User: A phenylalanine at the end of a helix stands out among the mostly polar residues of this site, on a carrier domain-containing protein from Eubacteriales. I have that target and a nanobody, each numbered sequentially along its chain.

Target: MIEQIEKNEKLDVVENEVKKAIEANLDMLYSDIRPDLDLSSINIDSMSFIKICASLETTFNFIFDDEMLAISSFKTLEDFISYVKSRAQI

Starting nanobody: EVQLVESGGGQVETGGSLRLSCQASGSIDSLNLMAWFRQRPGKEREFVATINIILDTTTYGSSVKGRFTISRDNAKSTVYLQMNSLKPEDTAVYYCYAFDGQTVSWGQGTQVTVSS

The two are predicted to dock like this:
């Protein structure tokens, strides 16, 4: 918990917005959304994941690659954040 | 490209309050995000708070959550950082940040000094 909080202070804008999008669309506390979170272990339906992706596309003005619109394309939250960072032009 | 000008920095005692302002050259409603970062002495620039204009949401760094509040006044094209319960470790240059969908803009920074 504390290491995750300290890492948030050093995070760029992308990581914070990803965590917020997850919090807004899933029953998860912001403090529980950690980089090592195994995305296959959470019960995310396809619609919730698409909503998370859509909010990030709008916020950062990019489009997800078609094959990346499935949660199975990512192992951990850190992998998902890294992908968004690679597409966001901030 | 949006231009950002910070103001409101200064010297304050531990436990005191300050409000920083960041005036944008255009309408805030046309931006995607605004944020505050800070650079403490000898440290790298770090995240403080965001306001997501698209989603109308805010986020905070763990060391400032509960003490700092980011807000906006669209009529004045201004974003604020209300800083309460200030501590010496909050001493830093505070930078305003904006993303307009294409480019990132930074302000010049404003110094905040919190004395013991």
């Amino acid at each position: 918990m504390i290491e995750q909080i300290e890492k948030n202070e050093k995070l760029d804008v992308v990581e914070n917005e990803v965590k917020k999008a997850i919090e807004a669309n899933l029953d998860m506390l912001y403090s529980d959304i950690r980089p090592d979170l195994d995305l296959s272990s959470i019960n995310i339906d396809s619609m919730s994941f698409i909503k998370i992706c859509a909010s990030l596309e709008t916020t950062f003005n990019f489009i997800f690659d078609d094959e990346m619109l499935a949660i199975s394309s990512f192992k951990t939250l850190e992998d998902f954040i890294s992908y968004v960072k690679s597409r966001a032009q901030i | 490209e949006v231009q950002l000008v910070e103001s409101g920095g200064g010297q304050v005692e531990t436990g005191g309050s300050l409000r920083l302002s960041c005036q944008a050259s255009g309408s805030i409603d046309s931006l995607n995000l605004m944020a505050w970062f800070r650079q403490r002495p000898g440290k790298e620039r770090e995240f403080v708070a965001t306001i997501n204009i698209i989603l109308d949401t805010t986020t905070y760094g763990s060391s400032v959550k509960g003490r700092f509040t980011i807000s906006r006044d669209n009529a004045k094209s201004t974003v604020y950082l209300q800083m309460n319960s200030l501590k010496p470790e909050d001493t830093a240059v505070y930078y305003c940040y904006a993303f307009d969908g294409q480019t990132v803009s930074w302000g010049q920074g404003t110094q905040v000094t919190v004395s013991s």

How do they meet?

Model: Every structure and outcome here is a model's prediction, with no assay behind it. That phenylalanine, the target's Phe60, lies against the binder's CDR3, as does the target's Ile90. CDR1 and CDR2 reach the target's Thr58, Thr59 and Glu17, while CDR2 and the framework cover the helix running from Glu9 to Lys20. Each step makes replacements in the template, meaning the best design so far.

User: What is your verdict on valine in place of Thr59 in the binder's CDR2, with glutamate in place of Thr103 in CDR3: help, hindrance or neither?

Model: A predicted help, and both enter the template. The threonine rests against the target's Lys20; valine keeps that contact and adds Asn16. Swapping a hydroxyl for a methyl may suit the carbon stretches of those side chains. Position 103 has no lasting contact before or after, though this step cannot divide the credit.

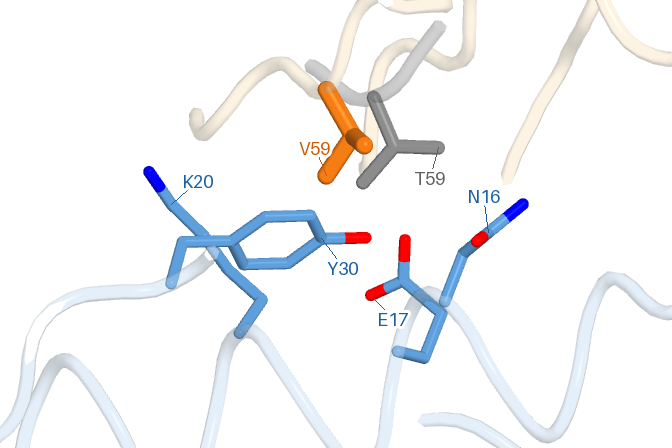
Valine in place of the binder's Thr59 near the target's Asn16 and Lys20, with the old side chain gray, the new one orange and target residues blue. Throughout, dashed lines are the polar contacts of just the one model drawn; only those that persist from model to model count as bonds in the text.

User: Should I expect lysine in place of Asn52, in CDR2, to leave binding intact or change it?

Model: Expect a change, much for the worse. Asparagine hydrogen-bonds to the target's Glu17 and Thr59, whereas the lysine variant has no reliable modelled placement. A positive charge looks attractive beside glutamate, but lysine is probably too long to reproduce that bridge.

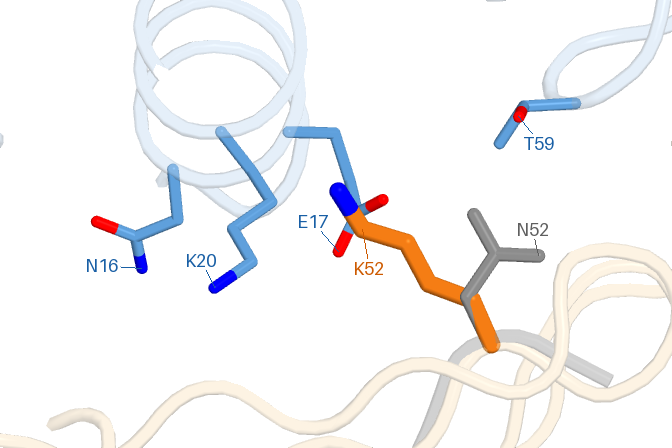
Lysine in place of Asn52, overlaid on the earlier pose near the target's Glu17 and Thr59.

User: Rate leucine in place of Asp29 in CDR1, with tyrosine in place of Leu55 and serine in place of Thr57 in CDR2: helps, hurts or neutral?

Model: Helps, by prediction, and all three are carried forward. Leu55 touches the target's Ser55, and tyrosine extends to its Thr58 as well, plausibly because a broad ring covers more of the helix. Serine retains threonine's contact with the target's Lys20. Position 29 makes no steady contact either way.

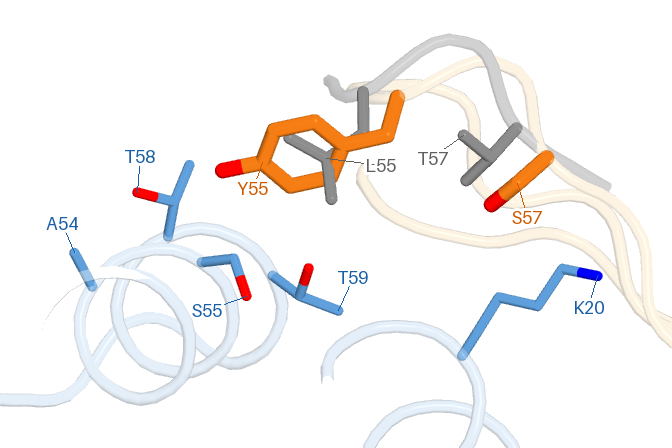
Tyrosine in place of Leu55 and serine in place of Thr57, by the target's Lys20, Ser55 and Thr58.

User: Could you give a verdict on leucine in place of Ile54 in CDR2, plus serine in place of Phe99 in CDR3?

Model: A major hindrance in the model, so the template stands. Ile54 leans on the target's Thr58, and Phe99 on its Phe60, Gln89 and Ile90. The variant cannot be placed with confidence. Losing the ring from a largely hydrophobic patch is the likelier cause, but the leucine may contribute.

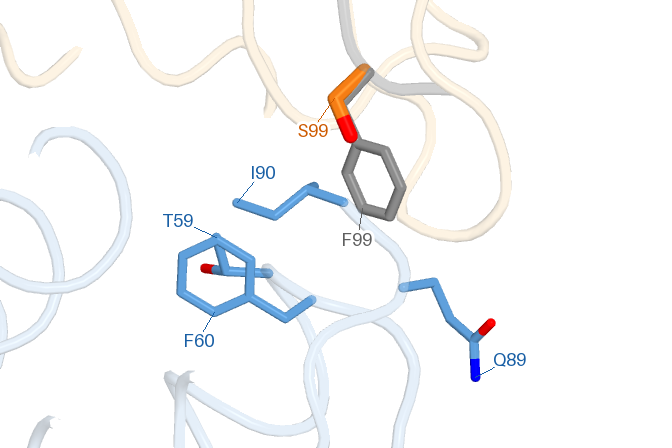
Serine in place of Phe99, overlaid on the earlier pose beside the target's Phe60, Gln89 and Ile90.

User: Would binding change with leucine in place of Tyr55, threonine in place of Val59 and, in CDR3, threonine in place of Val104?

Model: Yes, sharply for the worse in the prediction. Leucine only grazes the target's Ser55 and Thr59, giving up tyrosine's hold on Thr58. The new Thr59 keeps the target's Asn16 but loses Lys20, and position 104 still meets Ile90. The binder's Ser57 also leaves Lys20, and its Leu33 leaves the target's Thr59, suggesting a wider loosening.

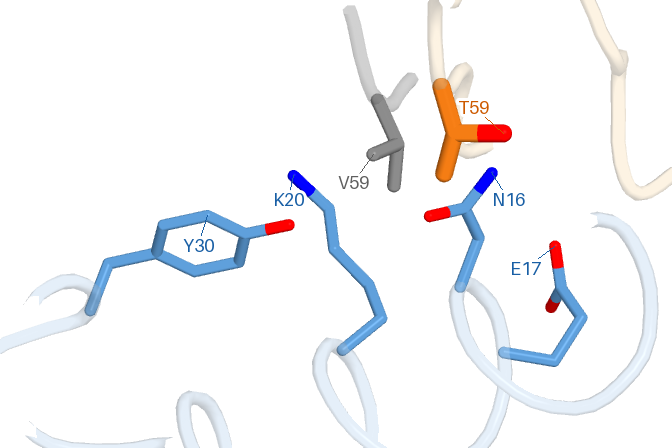
Threonine in place of Val59, near the target's Asn16 and Lys20.

User: How do you rate isoleucine in place of Val104 alone?

Model: It hurts predicted binding. Both side chains touch the target's Ile90, but with isoleucine the binder's Phe99 loses the target's Gln89, while the binder's Leu33 gains Phe60. The extra carbon may nudge neighbors in an already filled space. Valine stays.

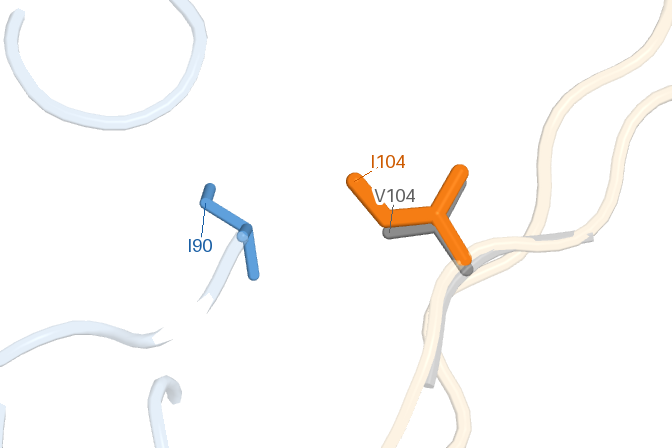
Isoleucine in place of Val104 beside the target's Ile90, with the old binder overlaid on the new pose.

User: Help or hindrance: histidine in place of Asn32 and isoleucine in place of Leu33, both in CDR1, with glycine in place of Phe99?

Model: A severe hindrance, as computed. In the template, Asn32 hydrogen-bonds to the target's backbone at Thr58 and Thr59, Leu33 touches its Glu17 and Thr59, and Phe99 covers the Phe60 patch. No dependable arrangement emerges for the variant. Glycine removes the ring and histidine changes the hydrogen-bonding geometry, so several causes are plausible.

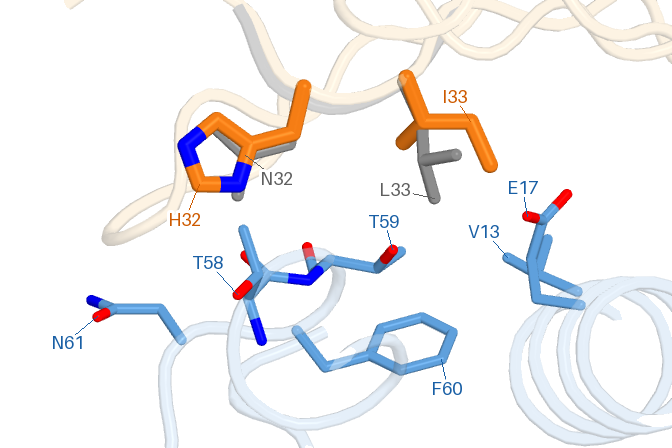
Histidine in place of Asn32 and isoleucine in place of Leu33, overlaid on the earlier pose near the target's Glu17, Thr58 and Thr59.

User: Should I expect binding to stay intact with glycine in place of Thr50 and tryptophan in place of Tyr55, both in CDR2?

Model: No, expect it to be far worse. Thr50 now only brushes the target's Glu17, while Tyr55 lies along its Ser55 and Thr58. The model finds no convincing fit for the variant. Tryptophan may be too bulky, or glycine may make the strand too flexible.

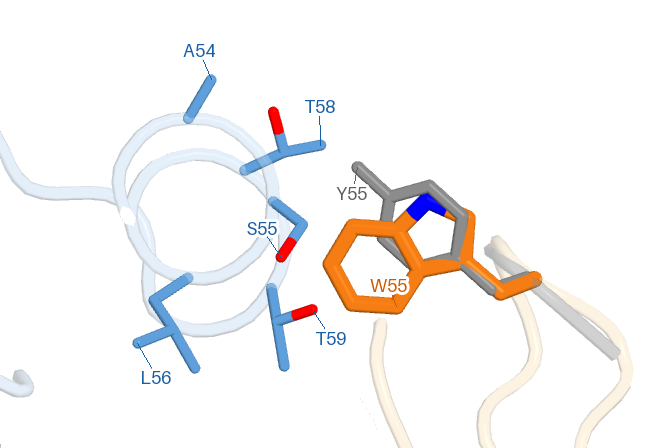
Tryptophan in place of Tyr55, overlaid on the earlier pose by the target's Ser55 and Thr58.

User: Rate threonine in place of Val59, tyrosine in place of Phe99 and threonine in place of Val104.

Model: The combination hurts in the model and is set aside. Both threonines keep the valines' contacts, with the target's Asn16 and Lys20 and with its Ile90. Tyrosine retains Phe60 and Ile90 and adds a hydrogen bond to the Phe60 backbone, but loses Gln89. The binder's Asn32 also drops its bond to the target's Thr58 backbone. Perhaps the added hydroxyls cost more to shield from water than they repay.

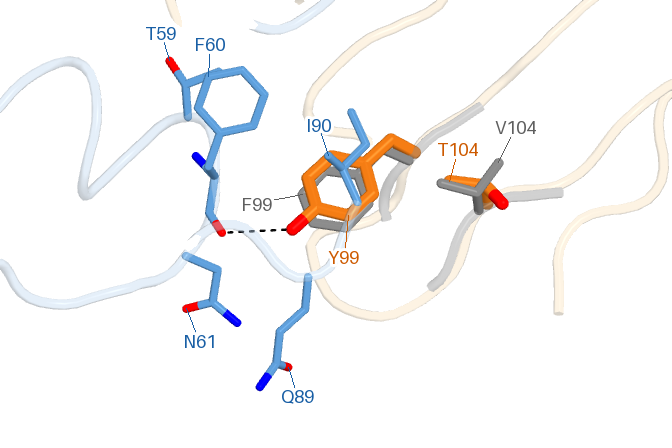
Tyrosine in place of Phe99 and threonine in place of Val104, near the target's Phe60, Gln89 and Ile90.

User: Your verdict on arginine in place of Tyr55, isoleucine in place of Thr58 in the binder's CDR2, and isoleucine in place of Val104?

Model: A large predicted hindrance. In the template, Tyr55 covers the target's Ser55 and Thr58, the binder's Thr58 skims Lys20, and Val104 meets Ile90. Where the variant sits is unresolved. Isoleucine at 104 is already unfavorable alone, and flexible, charged arginine may substitute poorly for a ring against uncharged residues.

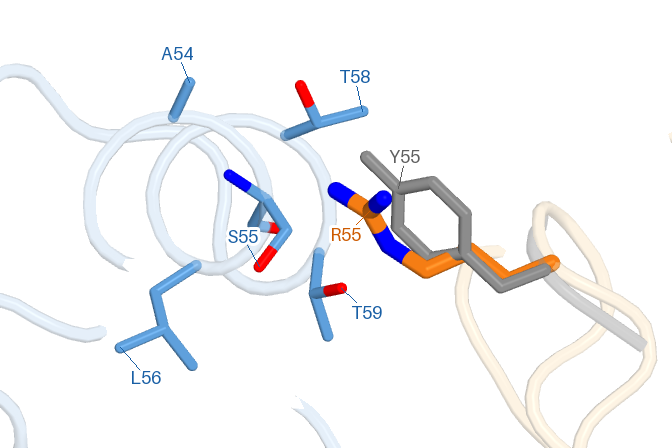
Arginine in place of Tyr55, overlaid on the earlier pose by the target's Ser55 and Thr58.

User: Does histidine in place of Gly101, in CDR3, leave binding intact or change it?

Model: It changes predicted binding greatly, for the worse. The backbone hydrogen bond to the target's Asn61 survives, histidine adds contact with that residue, and the binder's Leu33 gains the target's Phe60. These contacts don't explain the drop. The loop may need a backbone shape that comes easily only to glycine.

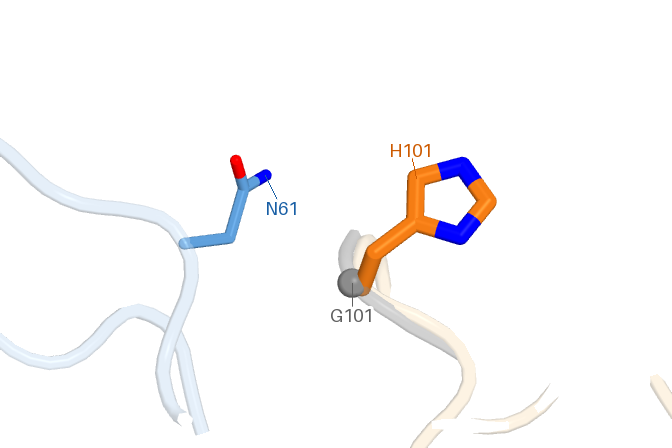
Histidine in place of Gly101, beside the target's Asn61.

User: Helps, hurts or neutral: phenylalanine in place of Leu33, arginine in place of Tyr55 and, at the base of CDR3, tryptophan in place of Tyr97?

Model: Hurts badly, the model predicts. Leu33 normally touches the target's Glu17 and Thr59, Tyr55 its Ser55 and Thr58, and Tyr97 its Val13. The variant yields no trustworthy complex. The enlarged side chains may crowd the Val13 helix, though losing Tyr55 could matter as much.

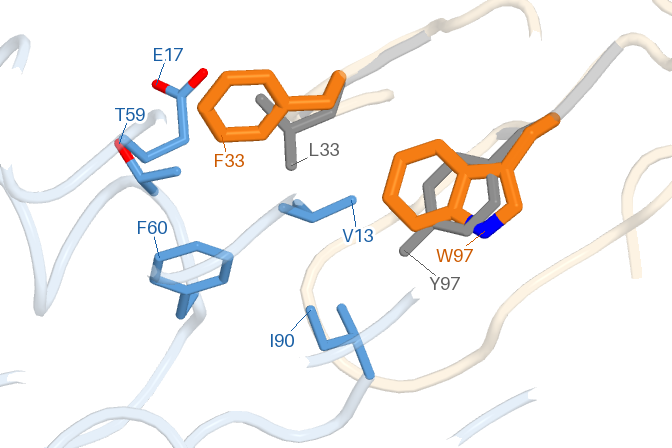
Phenylalanine in place of Leu33 and tryptophan in place of Tyr97, overlaid on the earlier pose near the target's Val13 and Glu17.

User: And your verdict on leucine in place of Tyr55 by itself?

Model: A strong hindrance, by prediction. Tyrosine's contact with the target's Ser55 and Thr58 shrinks to a glancing touch on Ser55 and Thr59, and the binder's Ser57 slips off the target's Lys20. This isolates the tyrosine's value in the template: its ring seems to steady CDR2 against the target.

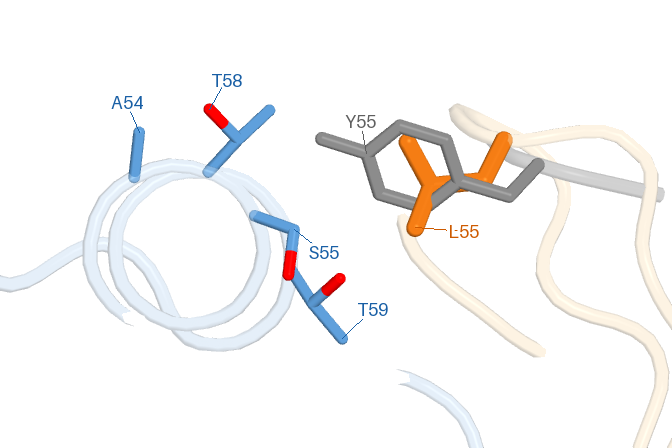
Leucine in place of Tyr55, near the target's Ser55, Thr58 and Thr59.

User: Should I expect serine in place of Thr50 to change binding?

Model: Expect a change for the better, and serine joins the template. Either residue makes only faint contact with the target's Glu17. The difference appears nearby, where the binder's Leu33 trades the target's Thr59 for Val13. Removing a methyl may let that leucine settle against a more hydrophobic partner.

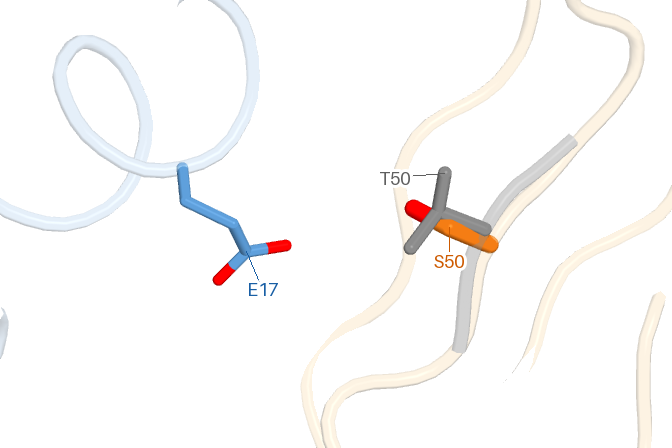
Serine in place of Thr50, near the target's Glu17.

User: Rate phenylalanine in place of Ser57.

Model: It hurts predicted binding heavily. Serine sits against the target's Lys20, and with phenylalanine the model cannot settle on a binding position. Serine and threonine both fit here, so the ring probably needs more room than there is.

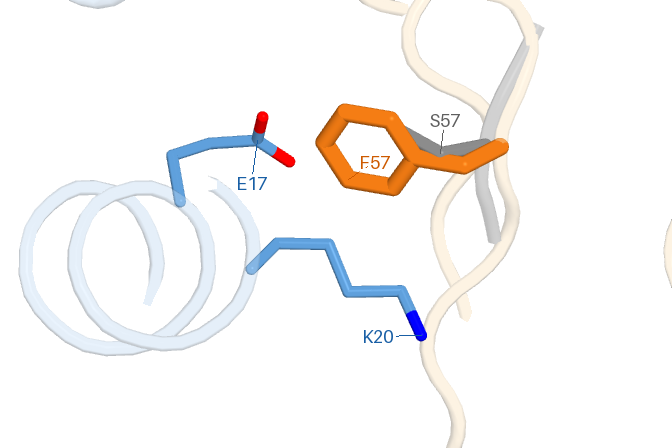
Phenylalanine in place of Ser57, overlaid on the earlier pose near the target's Glu17 and Lys20.

User: What is the verdict on serine in place of Leu33, valine in place of Ile54 and tyrosine in place of Phe99?

Model: A serious hindrance, as modelled. The template has Leu33 on the target's Val13 and Glu17, Ile54 on its Thr58, and Phe99 on its Phe60, Gln89 and Ile90. The variant's placement is uncertain. An earlier design with Tyr99 keeps its fit, so I suspect the shortened side chains, without being able to single one out.

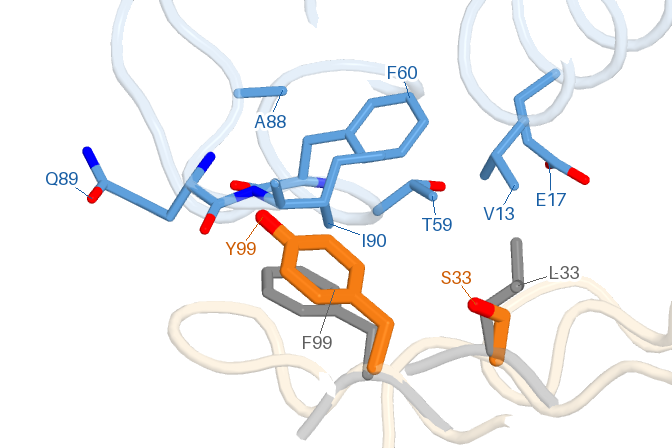
Tyrosine in place of Phe99 and serine in place of Leu33, overlaid on the earlier pose near the target's Val13, Phe60 and Ile90.

User: Is binding intact or changed with glutamine in place of Asn32, tryptophan in place of Asn52 and threonine in place of Gly101?

Model: Changed, and predicted to be far worse. All three original residues make hydrogen bonds to the target: Asn32 to the backbone of Thr58 and Thr59, Asn52 to Glu17 and Thr59, and Gly101, through its backbone, to Asn61. No credible docking results for the variant. Such bonds need precise spacing, which any of these larger residues could upset.

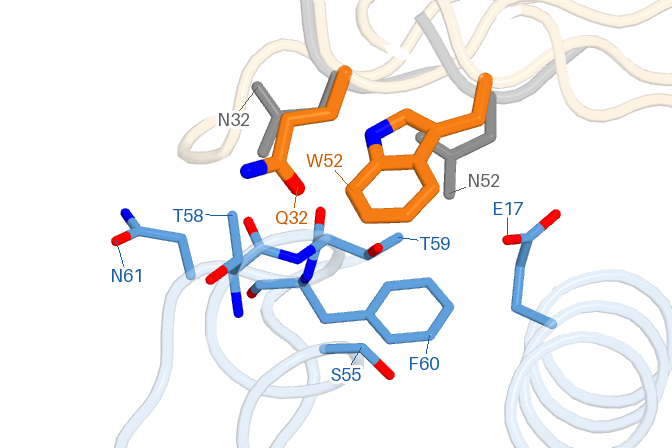
Tryptophan in place of Asn52 and glutamine in place of Asn32, overlaid on the earlier pose near the target's Glu17, Thr58 and Thr59.

User: How would you rate asparagine in place of Leu33 with glutamate in place of Ile54?

Model: The pair hurts greatly in the prediction. Leu33's contact with the target's Val13 and Glu17, and Ile54's with its Thr58, give way to a complex the model cannot pin down. Both replacements put polar groups where hydrocarbon meets the target, which is probably costly.

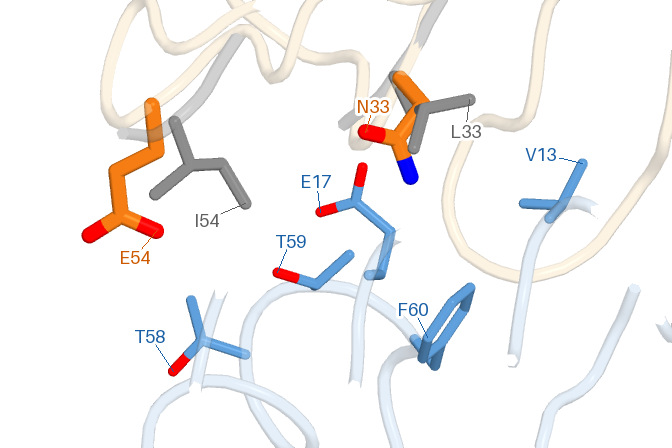
Asparagine in place of Leu33 and glutamate in place of Ile54, overlaid on the earlier pose near the target's Val13, Glu17 and Thr58.

User: Which design comes out best overall?

Model: The template carrying Leu29, Ser50, Tyr55, Ser57, Val59 and Glu103. It is predicted to bind far better than the start, with a confidently modelled interface.

Its sequence: EVQLVESGGGQVETGGSLRLSCQASGSILSLNLMAWFRQRPGKEREFVASINIIYDSTVYGSSVKGRFTISRDNAKSTVYLQMNSLKPEDTAVYYCYAFDGQEVSWGQGTQVTVSS

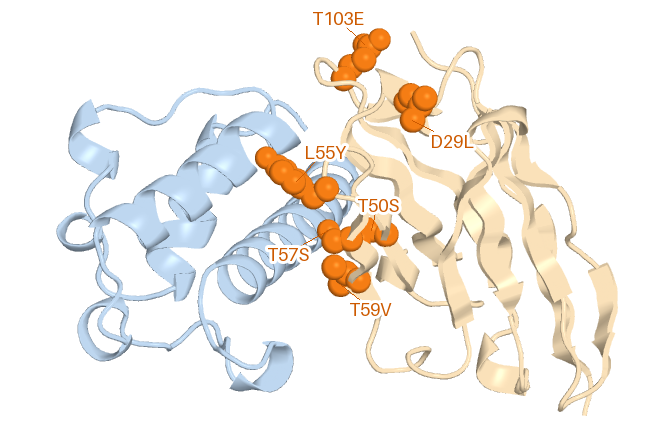
The whole final complex, with the target pale blue, the binder pale orange and side chains that differ from the start as orange spheres.

User: So what does this target want from a binder?

Model: The predictions favor closely fitted nonpolar side chains around short hydrogen-bonding ones. In CDR3, that means Phe99 against the target's Phe60, Gln89 and Ile90, a compact Val104 beside Ile90, and Gly101 bonding to Asn61. The target's helix from Ser55 to Thr59 takes the binder's Tyr55 ring, Ile54 and the amide of Asn32, while the binder's Asn52 bridges to Glu17.

On the other helix, the target's Val13 suits the binder's Leu33 and Tyr97, with a small serine nearby at 50. Its Asn16 and Lys20 suit Val59 and a small residue at 57. The binder's framework, including Phe37, Phe47 and Trp106, covers the Glu9 end.

The clearest things to avoid, each tried alone, are lysine at binder position 52, leucine at 55, phenylalanine at 57, histidine at 101 and isoleucine at 104. Shrinking Phe99 or making Leu33 or Ile54 polar also looks unfavorable, though that evidence comes only from combined replacements.